# Antibody substitutions against exodeoxyribonuclease 7 small subunit

The target is exodeoxyribonuclease 7 small subunit from Porphyromonas: MATKNKTDNISKLSYDEALQEAEDILRRLENEKLPIDQVIAQSRRVASLIKHCKVKITEVSKEVDDILDDLQDDEDIRP

The starting Fv, with heavy (HC) and light (LC) chains each numbered sequentially: VH: EVQLVESGGGLVQPGGSLRLSCAASGFTSNFQGMHWVRQAPGKGLEWVAGIFLSSGRTYYADSVKGRFTISADTSKNTAYLQMNSLRAEDTAVYYCAREGPGNIYSFEYWGQGTLVTVSS VL: DIQMTQSPSSLSASVGDRVTITCRASQFDDGALTAWYQQKPGKAPKLLIYGASSLQSGVPSRFSGSGSGTDFTLTISSLQPEDFATYYCQQGSLSSSTFGQGTKVEIK

Computed backbone of the complex, before any changes:
């Protein structure tokens, strides 16, 4: 595992864009006969796209938590 | 034998429109990507647009986004490029290109190109 | 957007010389695949190398490709008169494709 996803193009994708690309790559893998090195590369890209989707979900969860914390702070101030 | 034949190029004024066609024959699969690549006179290659046939999803270079539309009619093995709001910098030879079996995202097959000239 | 920068922009070499052309992506794009093309005046490009290092069918074995990540190389081990052309690198994924600016190879 020598390659890292520093400053990669995937990080710019929205959740929906990443999911759609991952779906299309999987469709391609199912329906086309690709050399093994291309199968490996595309499988790795799918994993990276899904990881990016999880990051987007985590960011939403954090934003929700921040909203809830703000609401909780207001309740503590206003008995 | 695999062949790609472009048509529809010509002279058009700025702000005008043209529709390019790329007729494909000899292909055994419709899941390969179809692309348009252009080359301005004396310049390098520039990818313009692509379509992934199995999903119908389309992708564009920033330079043409909002002005150009790629489409395909798989029943006719033909891809199209609708070019609107043409500008002088769109003057180029337009190639259609197709990915080959086993060498995805690479352009194994190319047409001869069709010239688009955008001039007053 | 990813930019592909080729070096050199042009070169002159003699028949029999080893020629090396490099291509650098401005950022890493995991799962993107790199290809090399030859183009002669008035002709469509011809695929030489795909997947960074795989030789396309019908291409002479004097052509080879190497590299990974952001740095890629095309090598012609013994330049022939018919190798006079412009060479392009290209990196592609399902959703995007970018060409380098080209390298013109002139034969003395």
């Amino acid at each position: 595992m020598a390659t890292k996803n520093k400053t990669d193009n995937i990080s710019k994708l929205s959740y929906d864009e990443a999911l759609q690309e991952a779906e299309d790559i999987l469709r391609r893998l199912e329906n086309e006969k690709l050399p093994i090195d291309q199968v490996i590369a595309q499988s790795r890209r799918v994993a990276s796209l899904i990881k990016h989707c999880k990051v987007k979900i985590t960011e939403v969860s954090k934003e929700v938590d921040d909203i809830l914390d703000d609401l909780q702070d207001d309740e503590d101030i206003r008995p | 034998e695999v062949q790609l034949v472009e048509s529809g190029g010509g002279l058009v004024q700025p702000g005008g429109s043209l529709r390019l066609s790329c007729a494909a024959s000899g292909f055994t699969s419709n899941f390969q990507g179809m692309h348009w690549v252009r080359q301005a006179p004396g310049k390098g290659l520039e990818w313009v647009a692509g379509i992934f046939l199995s999903s119908g999803r389309t992708y564009y270079a920033d330079s043409v986004k909002g002005r150009f539309t790629i489409s395909a009619d798989t029943s006719k093995n033909t891809a199209y490029l609708q070019m609107n709001s043409l500008r002088a910098e769109d003057t180029a030879v337009y190639y259609c290109a197709r990915e080959g079996p086993g060498n995805i995202y690479s352009f194994e097959y190319w047409g001869q190109g069709t010239l688009v000239t955008v001039s007053s | 957007d990813i930019q592909m920068t080729q070096s050199p922009s042009s070169l002159s070499a003699s028949v029999g010389d080893r020629v090396t052309i490099t291509c650098r992506a401005s950022q890493f794009d995991d799962g993107a695949l790199t290809a090399w093309y030859q183009q002669k005046p008035g002709k469509a490009p011809k695929l030489l190398i795909y997947g960074a290092s795989s030789l396309q069918s019908g291409v002479p074995s004097r052509f080879s490709g190497s590299g990974s990540g952001t740095d890629f190389t095309l090598t012609i081990s013994s330049l022939q008169p018919e190798d006079f052309a412009t060479y392009y690198c290209q990196q592609g994924s399902l959703s995007s494709s970018t060409f380098g600016q080209g390298t013109k190879v002139e034969i003395k």

Every structure and binding outcome here is a prediction, not a measurement.

## Trial 1: HC p.Phe31Asp/p.Arg57Tyr

What do aspartate in CDR-H1 and tyrosine in CDR-H2 do to the starting design?

Predicted affinity rises, and this becomes the baseline. HC Asp31 gives up phenylalanine's contacts with target Arg28, Asn31 and Glu32 for a salt bridge to the oppositely charged Arg27. HC Tyr57 stays against target Gln20 but loses arginine's salt bridges to Glu23 and Asp24. Neither substitution can be credited alone.

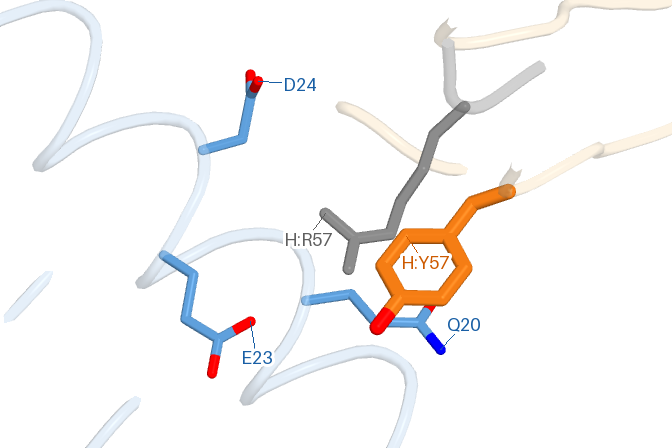
HC p.Arg57Tyr with target Gln20, Glu23 and Asp24; close-ups show the old side chain gray, the new one orange and target residues blue. Only one of the repeated predictions is pictured each time, with dashes for its possible hydrogen bonds; the text counts only contacts that most of the models share.

## Trial 2: HC p.Gly100Asn/p.Gly102Ser and LC p.Ser53Thr

What if two CDR-H3 glycines gain side chains and CDR-L2 takes threonine?

Predicted affinity falls sharply, so the baseline stays. HC Ser102 lacks glycine's backbone hydrogen bond to target Glu32, while HC Asn100 and LC Thr53 make no lasting contact. HC Asp31 also releases target Arg27. Reduced loop flexibility may contribute.

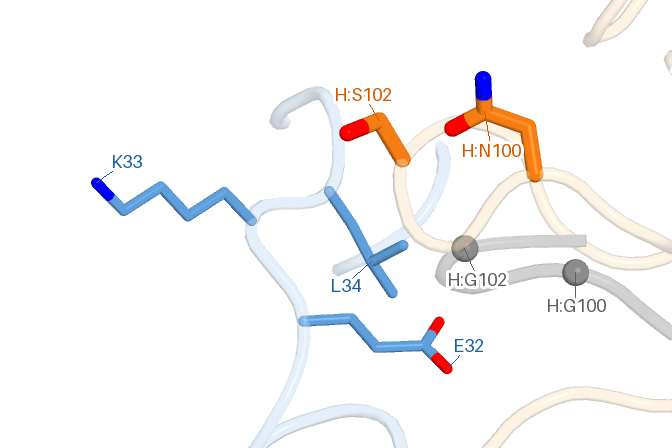
HC p.Gly100Asn/p.Gly102Ser with target Glu32, Lys33 and Leu34.

## Trial 3: LC p.Ser53Arg/p.Leu94Ala

How does a longer side chain in CDR-L2 fare alongside a shorter one in CDR-L3?

The pair underperforms badly in silico and is dropped. LC Arg53 gains a salt bridge to target Asp37, but LC Ala94 reaches only Glu21, where leucine also covered Gln20 and Asp24. That lost packing, with the HC Asp31 salt bridge also gone, may outweigh the gain.

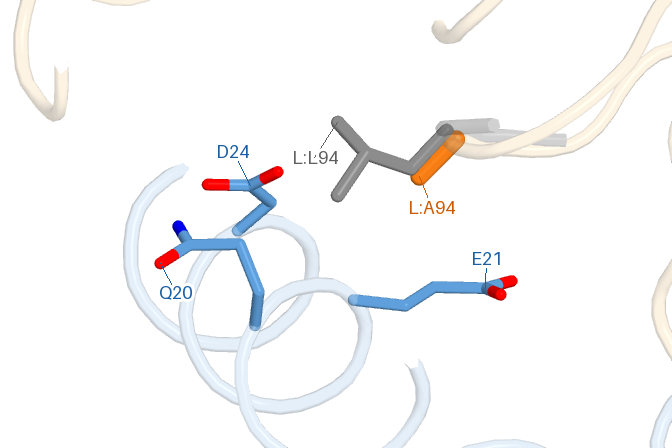
LC p.Leu94Ala with target Gln20, Glu21 and Asp24.

## Trial 4: LC p.Leu94Ile/p.Ser95Thr

What comes of two beta-branched residues in CDR-L3?

Predicted affinity is lower, and the baseline holds. LC Ile94 trades target Gln20 for Ile25 and Arg28, and LC Thr95 settles against Glu21. The cost may lie elsewhere: HC Asp31 loses its salt bridge, and HC Tyr105 its hydrogen bond to target Asp24.

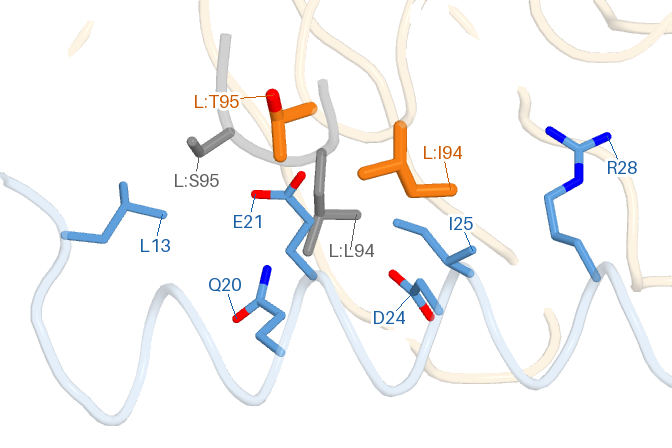
LC p.Leu94Ile/p.Ser95Thr with target Leu13, Gln20, Glu21, Asp24, Ile25 and Arg28.

## Trial 5: HC p.Asp31Pro/p.Tyr105Trp

What happens with proline in CDR-H1 and tryptophan in CDR-H3?

This is computed to be strongly unfavorable and is set aside. No reliable binding arrangement emerges. In the baseline, HC Tyr105 lies against target Glu21, Asp24 and Ile25 and hydrogen-bonds to Asp24. Tryptophan is bulkier and lacks the hydroxyl, while proline removes the charge that paired with target Arg27.

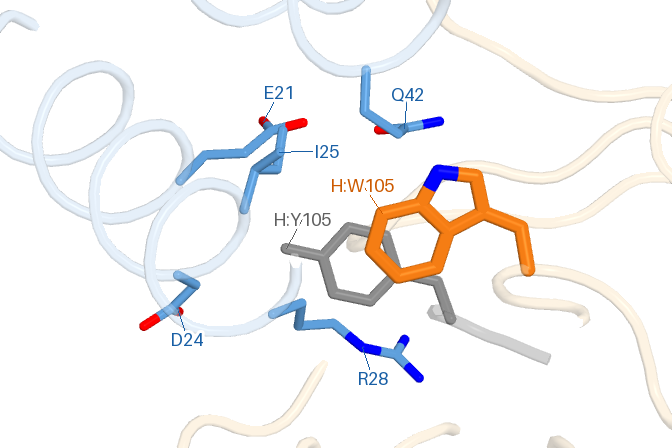
HC p.Tyr105Trp with target Glu21, Asp24, Ile25, Arg28 and Gln42.

## Trial 6: HC p.Tyr105Trp and LC p.Asp29Gln

How does that tryptophan fare with a CDR-L1 glutamine instead?

Predicted affinity drops steeply, leaving the baseline in place. The complex is again uncertain. LC Asp29 hydrogen-bonds to target Asn9 and forms a salt bridge with Arg45 that neutral glutamine cannot reproduce. The recurring tryptophan is suspect, though never tested alone.

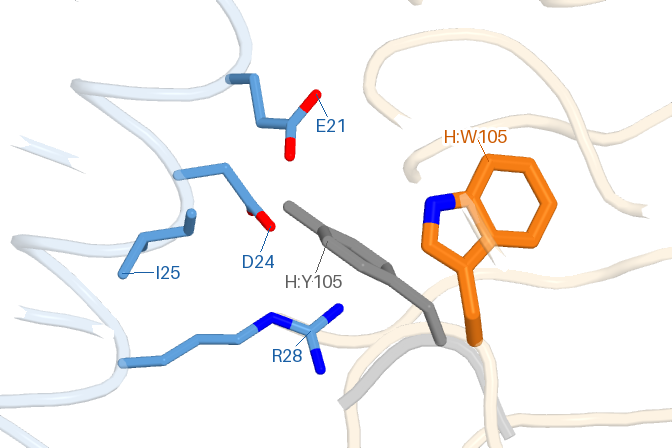
HC p.Tyr105Trp laid onto the baseline pose, with target Glu21, Asp24, Ile25 and Arg28.

## Trial 7: HC p.Gly102Asn and LC p.Phe28Arg

What about asparagine in CDR-H3 with arginine in CDR-L1?

Predicted affinity is much lower, and neither is kept. The binder cannot be placed confidently. In the baseline, HC Gly102 bonds to target Glu32, while LC Phe28 rests on Asp8 and pairs backbones with Asn9. A flexible cation may replace that ring poorly.

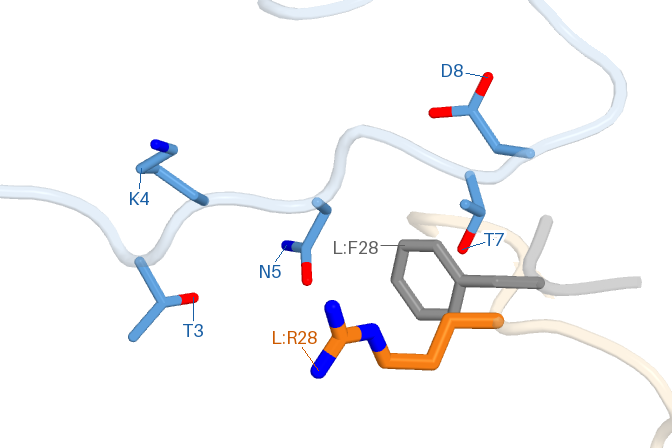
LC p.Phe28Arg with target Thr3, Lys4, Asn5, Thr7 and Asp8.

## Trial 8: HC p.Gly100Val and LC p.Tyr50Thr/p.Ser54Pro

What follows from changing CDR-H3, the light framework and CDR-L2 together?

The variant underperforms heavily in silico and is discarded. It has no dependable pose. Threonine removes the LC Tyr50 ring that lay on target Pro35. HC Gly100 and LC Ser54 only graze the target, so valine and proline may act through loop shape.

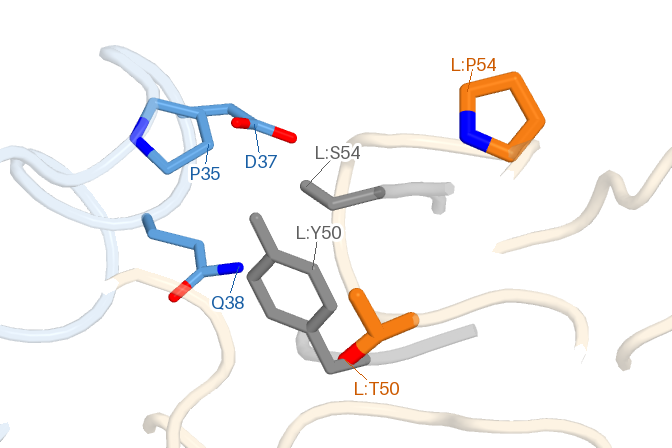
LC p.Tyr50Thr/p.Ser54Pro with target Pro35, Asp37 and Gln38.

## Trial 9: HC p.Gly33Met and LC p.Asp30Tyr/p.Gly31Glu

How do larger residues fare in CDR-H1 and CDR-L1?

Predicted affinity falls a long way, so the baseline remains. No convincing complex forms. The original LC Asp30 and Gly31 backbones hydrogen-bond to target Arg45 and Gln42 respectively, a close approach that bulk could disturb. HC Gly33 only brushes target Arg28.

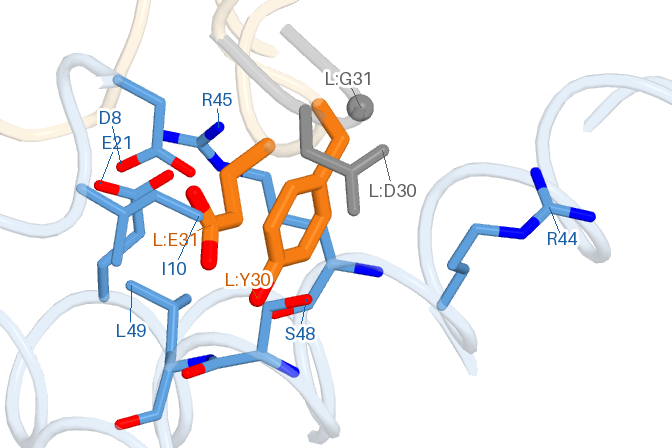
LC p.Asp30Tyr/p.Gly31Glu laid onto the baseline pose, with target Asp8, Ile10, Glu21, Arg44, Arg45, Ser48 and Leu49.

## Trial 10: HC p.Tyr57Arg and LC p.Gly31Glu

What if that glutamate accompanies a return to arginine in CDR-H2?

The pair is computed to be highly unfavorable and is not adopted. Its placement is unresolved. HC Arg57, replacing the tyrosine on target Gln20, was accommodated in the starting design. Suspicion therefore leans toward LC Glu31, which may crowd the backbone's approach to target Gln42.

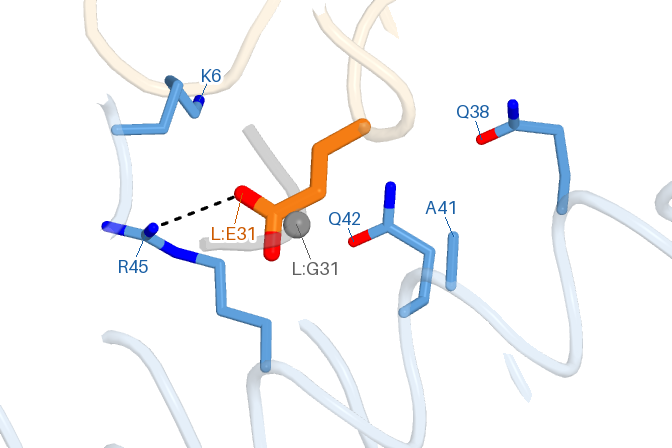
LC p.Gly31Glu with target Lys6, Gln38, Ala41, Gln42 and Arg45.

## Trial 11: HC p.Asp31Thr and LC p.Leu33Ile

What do threonine in CDR-H1 and isoleucine in CDR-L1 bring?

Predicted affinity is far lower; the baseline stands. HC Thr31 loses the salt bridge to target Arg27 and merely skims Glu32. LC Leu33 fits against target Gln38 and Gln42, whereas isoleucine, branching nearer the backbone, hardly reaches Gln42. Either loss could matter.

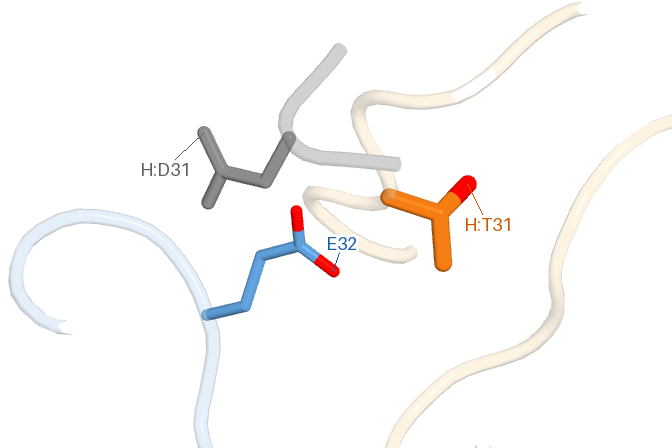
HC p.Asp31Thr with target Glu32, the old binder laid onto the new pose.

## Trial 12: HC p.Tyr57Asn/p.Gly102Tyr and LC p.Leu94Gln

How do amides in CDR-H2 and CDR-L3 fare with a CDR-H3 tyrosine?

The variant outperforms the baseline in silico and replaces it. HC Asn57 keeps target Gln20 and adds a hydrogen bond to Asp24. LC Gln94 lies along target Glu21, Asp24 and Ile25 and, unlike leucine, hydrogen-bonds to Arg28. HC Tyr102 loses glycine's bond to target Glu32 and makes only faint contact.

The pose shifts, bringing HC Phe52 onto target Asp24, Arg27 and Arg28 while HC Asp31 lets go of Arg27. That salt bridge is thus dispensable here. The amides plausibly suit this charged helix, but no substitution is isolated.

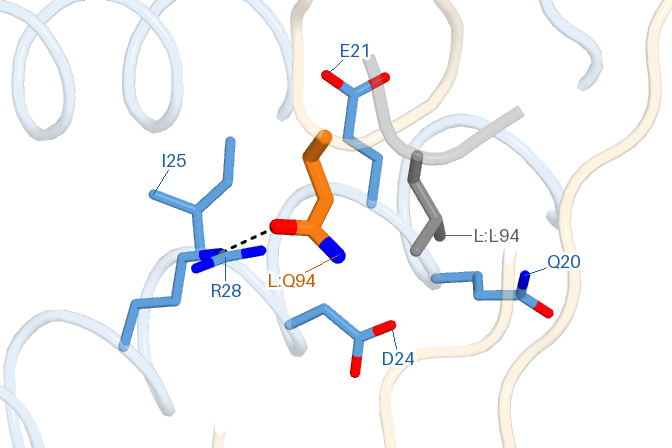
LC p.Leu94Gln with target Gln20, Glu21, Asp24, Ile25 and Arg28.

## Trial 13: HC p.Tyr102Ser/p.Ile104Val/p.Tyr105Ser

What happens when three CDR-H3 side chains shrink?

Predicted affinity falls steeply, and the new baseline stays. No trustworthy pose results. HC Ile104 normally meets target Arg28, Leu34 and Gln42, while HC Tyr105 covers Arg28 and hydrogen-bonds to Gln42. Smaller residues probably leave this patch underfilled.

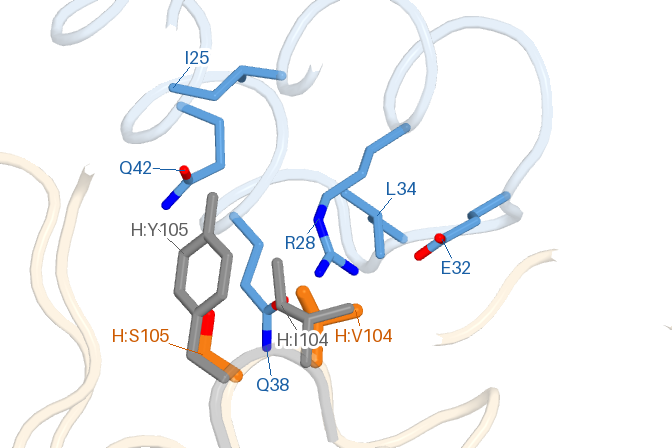
HC p.Ile104Val/p.Tyr105Ser laid onto the baseline pose, with target Ile25, Arg28, Glu32, Leu34, Gln38 and Gln42.

## Trial 14: HC p.Tyr59Ser and LC p.Ser93Tyr

What if CDR-H2 loses a tyrosine and CDR-L3 gains one?

The exchange is computed to be very unfavorable and is dropped. The binding mode becomes uncertain. Serine probably cannot match HC Tyr59 in lying against target Gln20 and hydrogen-bonding to Asp24. LC Ser93 sits at the fringe of target Glu21 and Arg45, where a ring might not fit.

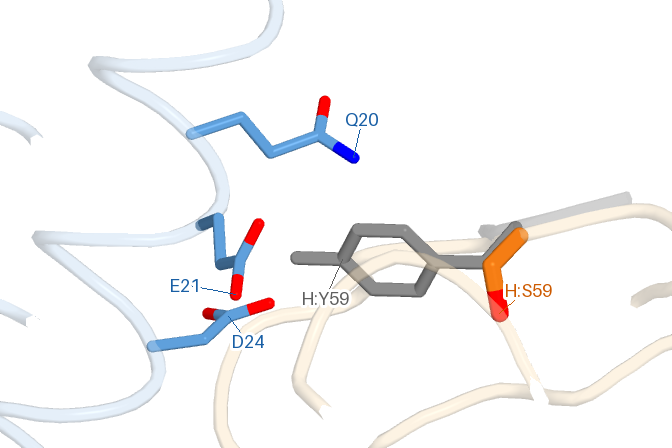
HC p.Tyr59Ser laid onto the baseline pose, with target Gln20, Glu21 and Asp24.

## Trial 15: HC p.Ser55Asn/p.Pro101Leu

How do asparagine in CDR-H2 and leucine in CDR-H3 compare with the baseline?

They underperform by a wide margin in silico and are left behind. No clear pose appears. HC Ser55 hydrogen-bonds to target Asp24 beside Arg27, a fit that may need a short side chain. HC Pro101 makes no stable contact but could shape its loop.

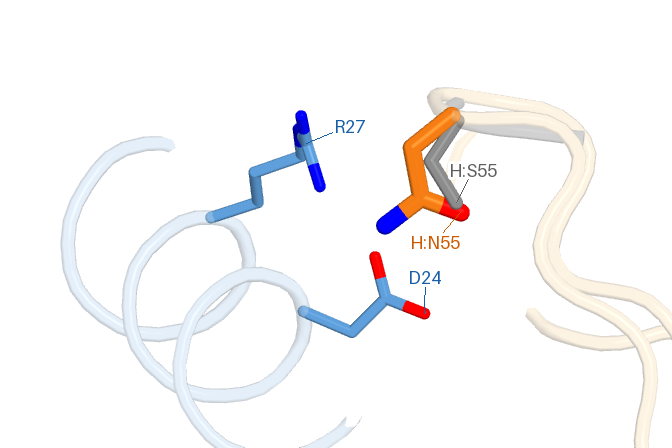
HC p.Ser55Asn laid onto the baseline pose, with target Asp24 and Arg27.

## Trial 16: HC p.Asn57Arg and LC p.Asp30His

What does arginine in CDR-H2 do alongside histidine in CDR-L1?

Predicted affinity is much lower, so the baseline is retained. HC Arg57 regains salt bridges to target Glu23 and Asp24, but neighboring HC Thr58 and Tyr59 lose contacts with Gln20. LC His30 keeps the backbone bond to target Arg45 yet forfeits aspartate's salt bridge to Arg44. These losses apparently dominate.

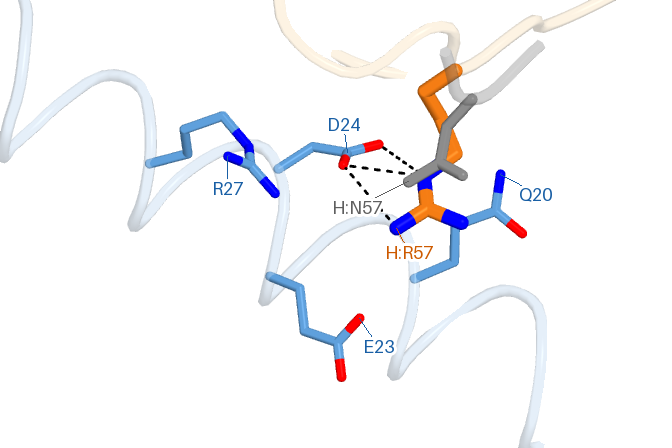
HC p.Asn57Arg with target Gln20, Glu23, Asp24 and Arg27.

## Trial 17: HC p.Gly33Tyr/p.Tyr102His

What is the effect of tyrosine in CDR-H1 with histidine in CDR-H3?

Predicted affinity is about unchanged, and the baseline stays. HC Tyr33, like glycine, only brushes target Arg28, and HC His102 loses tyrosine's faint contact with Lys33 and Gln38. Both positions seem peripheral in this pose.

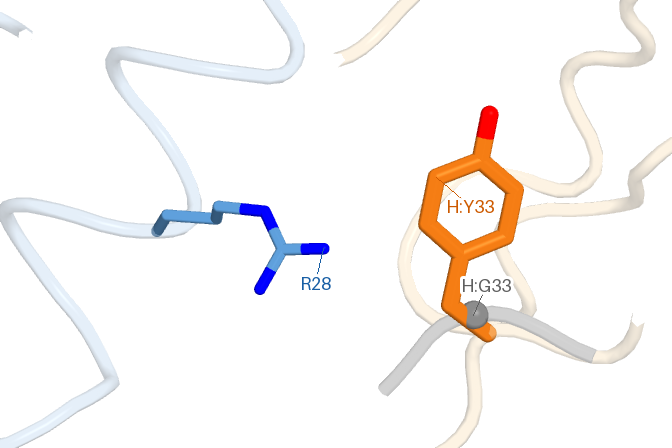
HC p.Gly33Tyr with target Arg28.

## Trial 18: HC p.Ser54Lys/p.Tyr102Thr

How does lysine in CDR-H2 fare with threonine in CDR-H3?

The pair is computed to be roughly neutral and is not carried forward. HC Lys54 extends serine's slight contact with target Arg27 to Glu30 and Asn31 without forming a salt bridge. HC Thr102 skims target Lys33 and Leu34, as loosely engaged as tyrosine was.

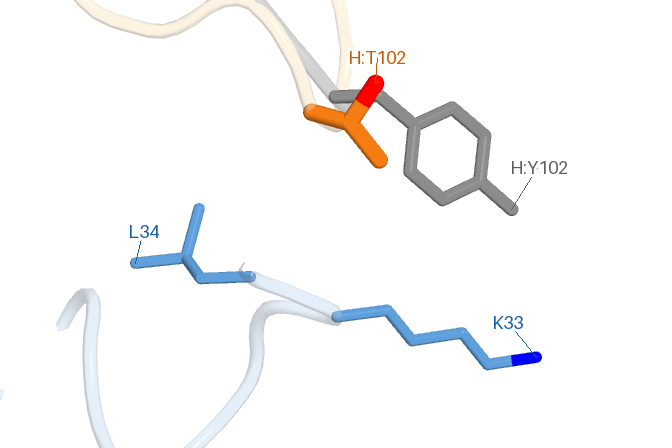
HC p.Tyr102Thr with target Lys33 and Leu34.

## The best design

The trial 12 design is best overall. It carries HC p.Phe31Asp/p.Arg57Asn/p.Gly102Tyr and LC p.Leu94Gln, with higher predicted affinity than the start and a moderately confident interface.

Its sequence is: VH: EVQLVESGGGLVQPGGSLRLSCAASGFTSNDQGMHWVRQAPGKGLEWVAGIFLSSGNTYYADSVKGRFTISADTSKNTAYLQMNSLRAEDTAVYYCAREGPYNIYSFEYWGQGTLVTVSS VL: DIQMTQSPSSLSASVGDRVTITCRASQFDDGALTAWYQQKPGKAPKLLIYGASSLQSGVPSRFSGSGSGTDFTLTISSLQPEDFATYYCQQGSQSSSTFGQGTKVEIK

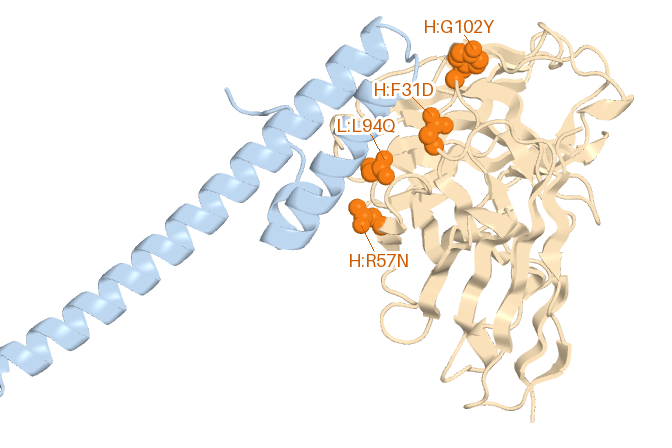
The whole final complex, with the target pale blue, the binder pale orange and side chains that differ from the start as orange spheres.

## What this target wants from a binder

Since substitutions always come in groups, these preferences are inferences. Along the target helix from Gln20 to Arg28, the predictions favor hydrogen-bonding side chains at HC Ser55, Asn57 and Tyr59 and LC Gln94 and Ser95, supported by the ring of HC Phe52. Target Arg28 pairs with acidic HC Glu99, and the patch it forms with Leu34 and Gln42 suits the bulk of HC Ile104 and Tyr105.

In CDR-L1, the predictions favor acidic LC Asp29 and Asp30 opposite target Arg45 and Arg44, tiny LC Gly31 beside Gln42, LC Leu33 against Gln38, and aromatic LC Phe28 near the target's N-terminus. HC positions 33, 54 and 102 appear more tolerant in the final pose.

The predictions discourage tryptophan at HC 105, glutamate at LC 31, replacing HC Gly100, and trimming the side chains that carry the interface. They also disfavor gaining a salt bridge at the expense of existing contacts.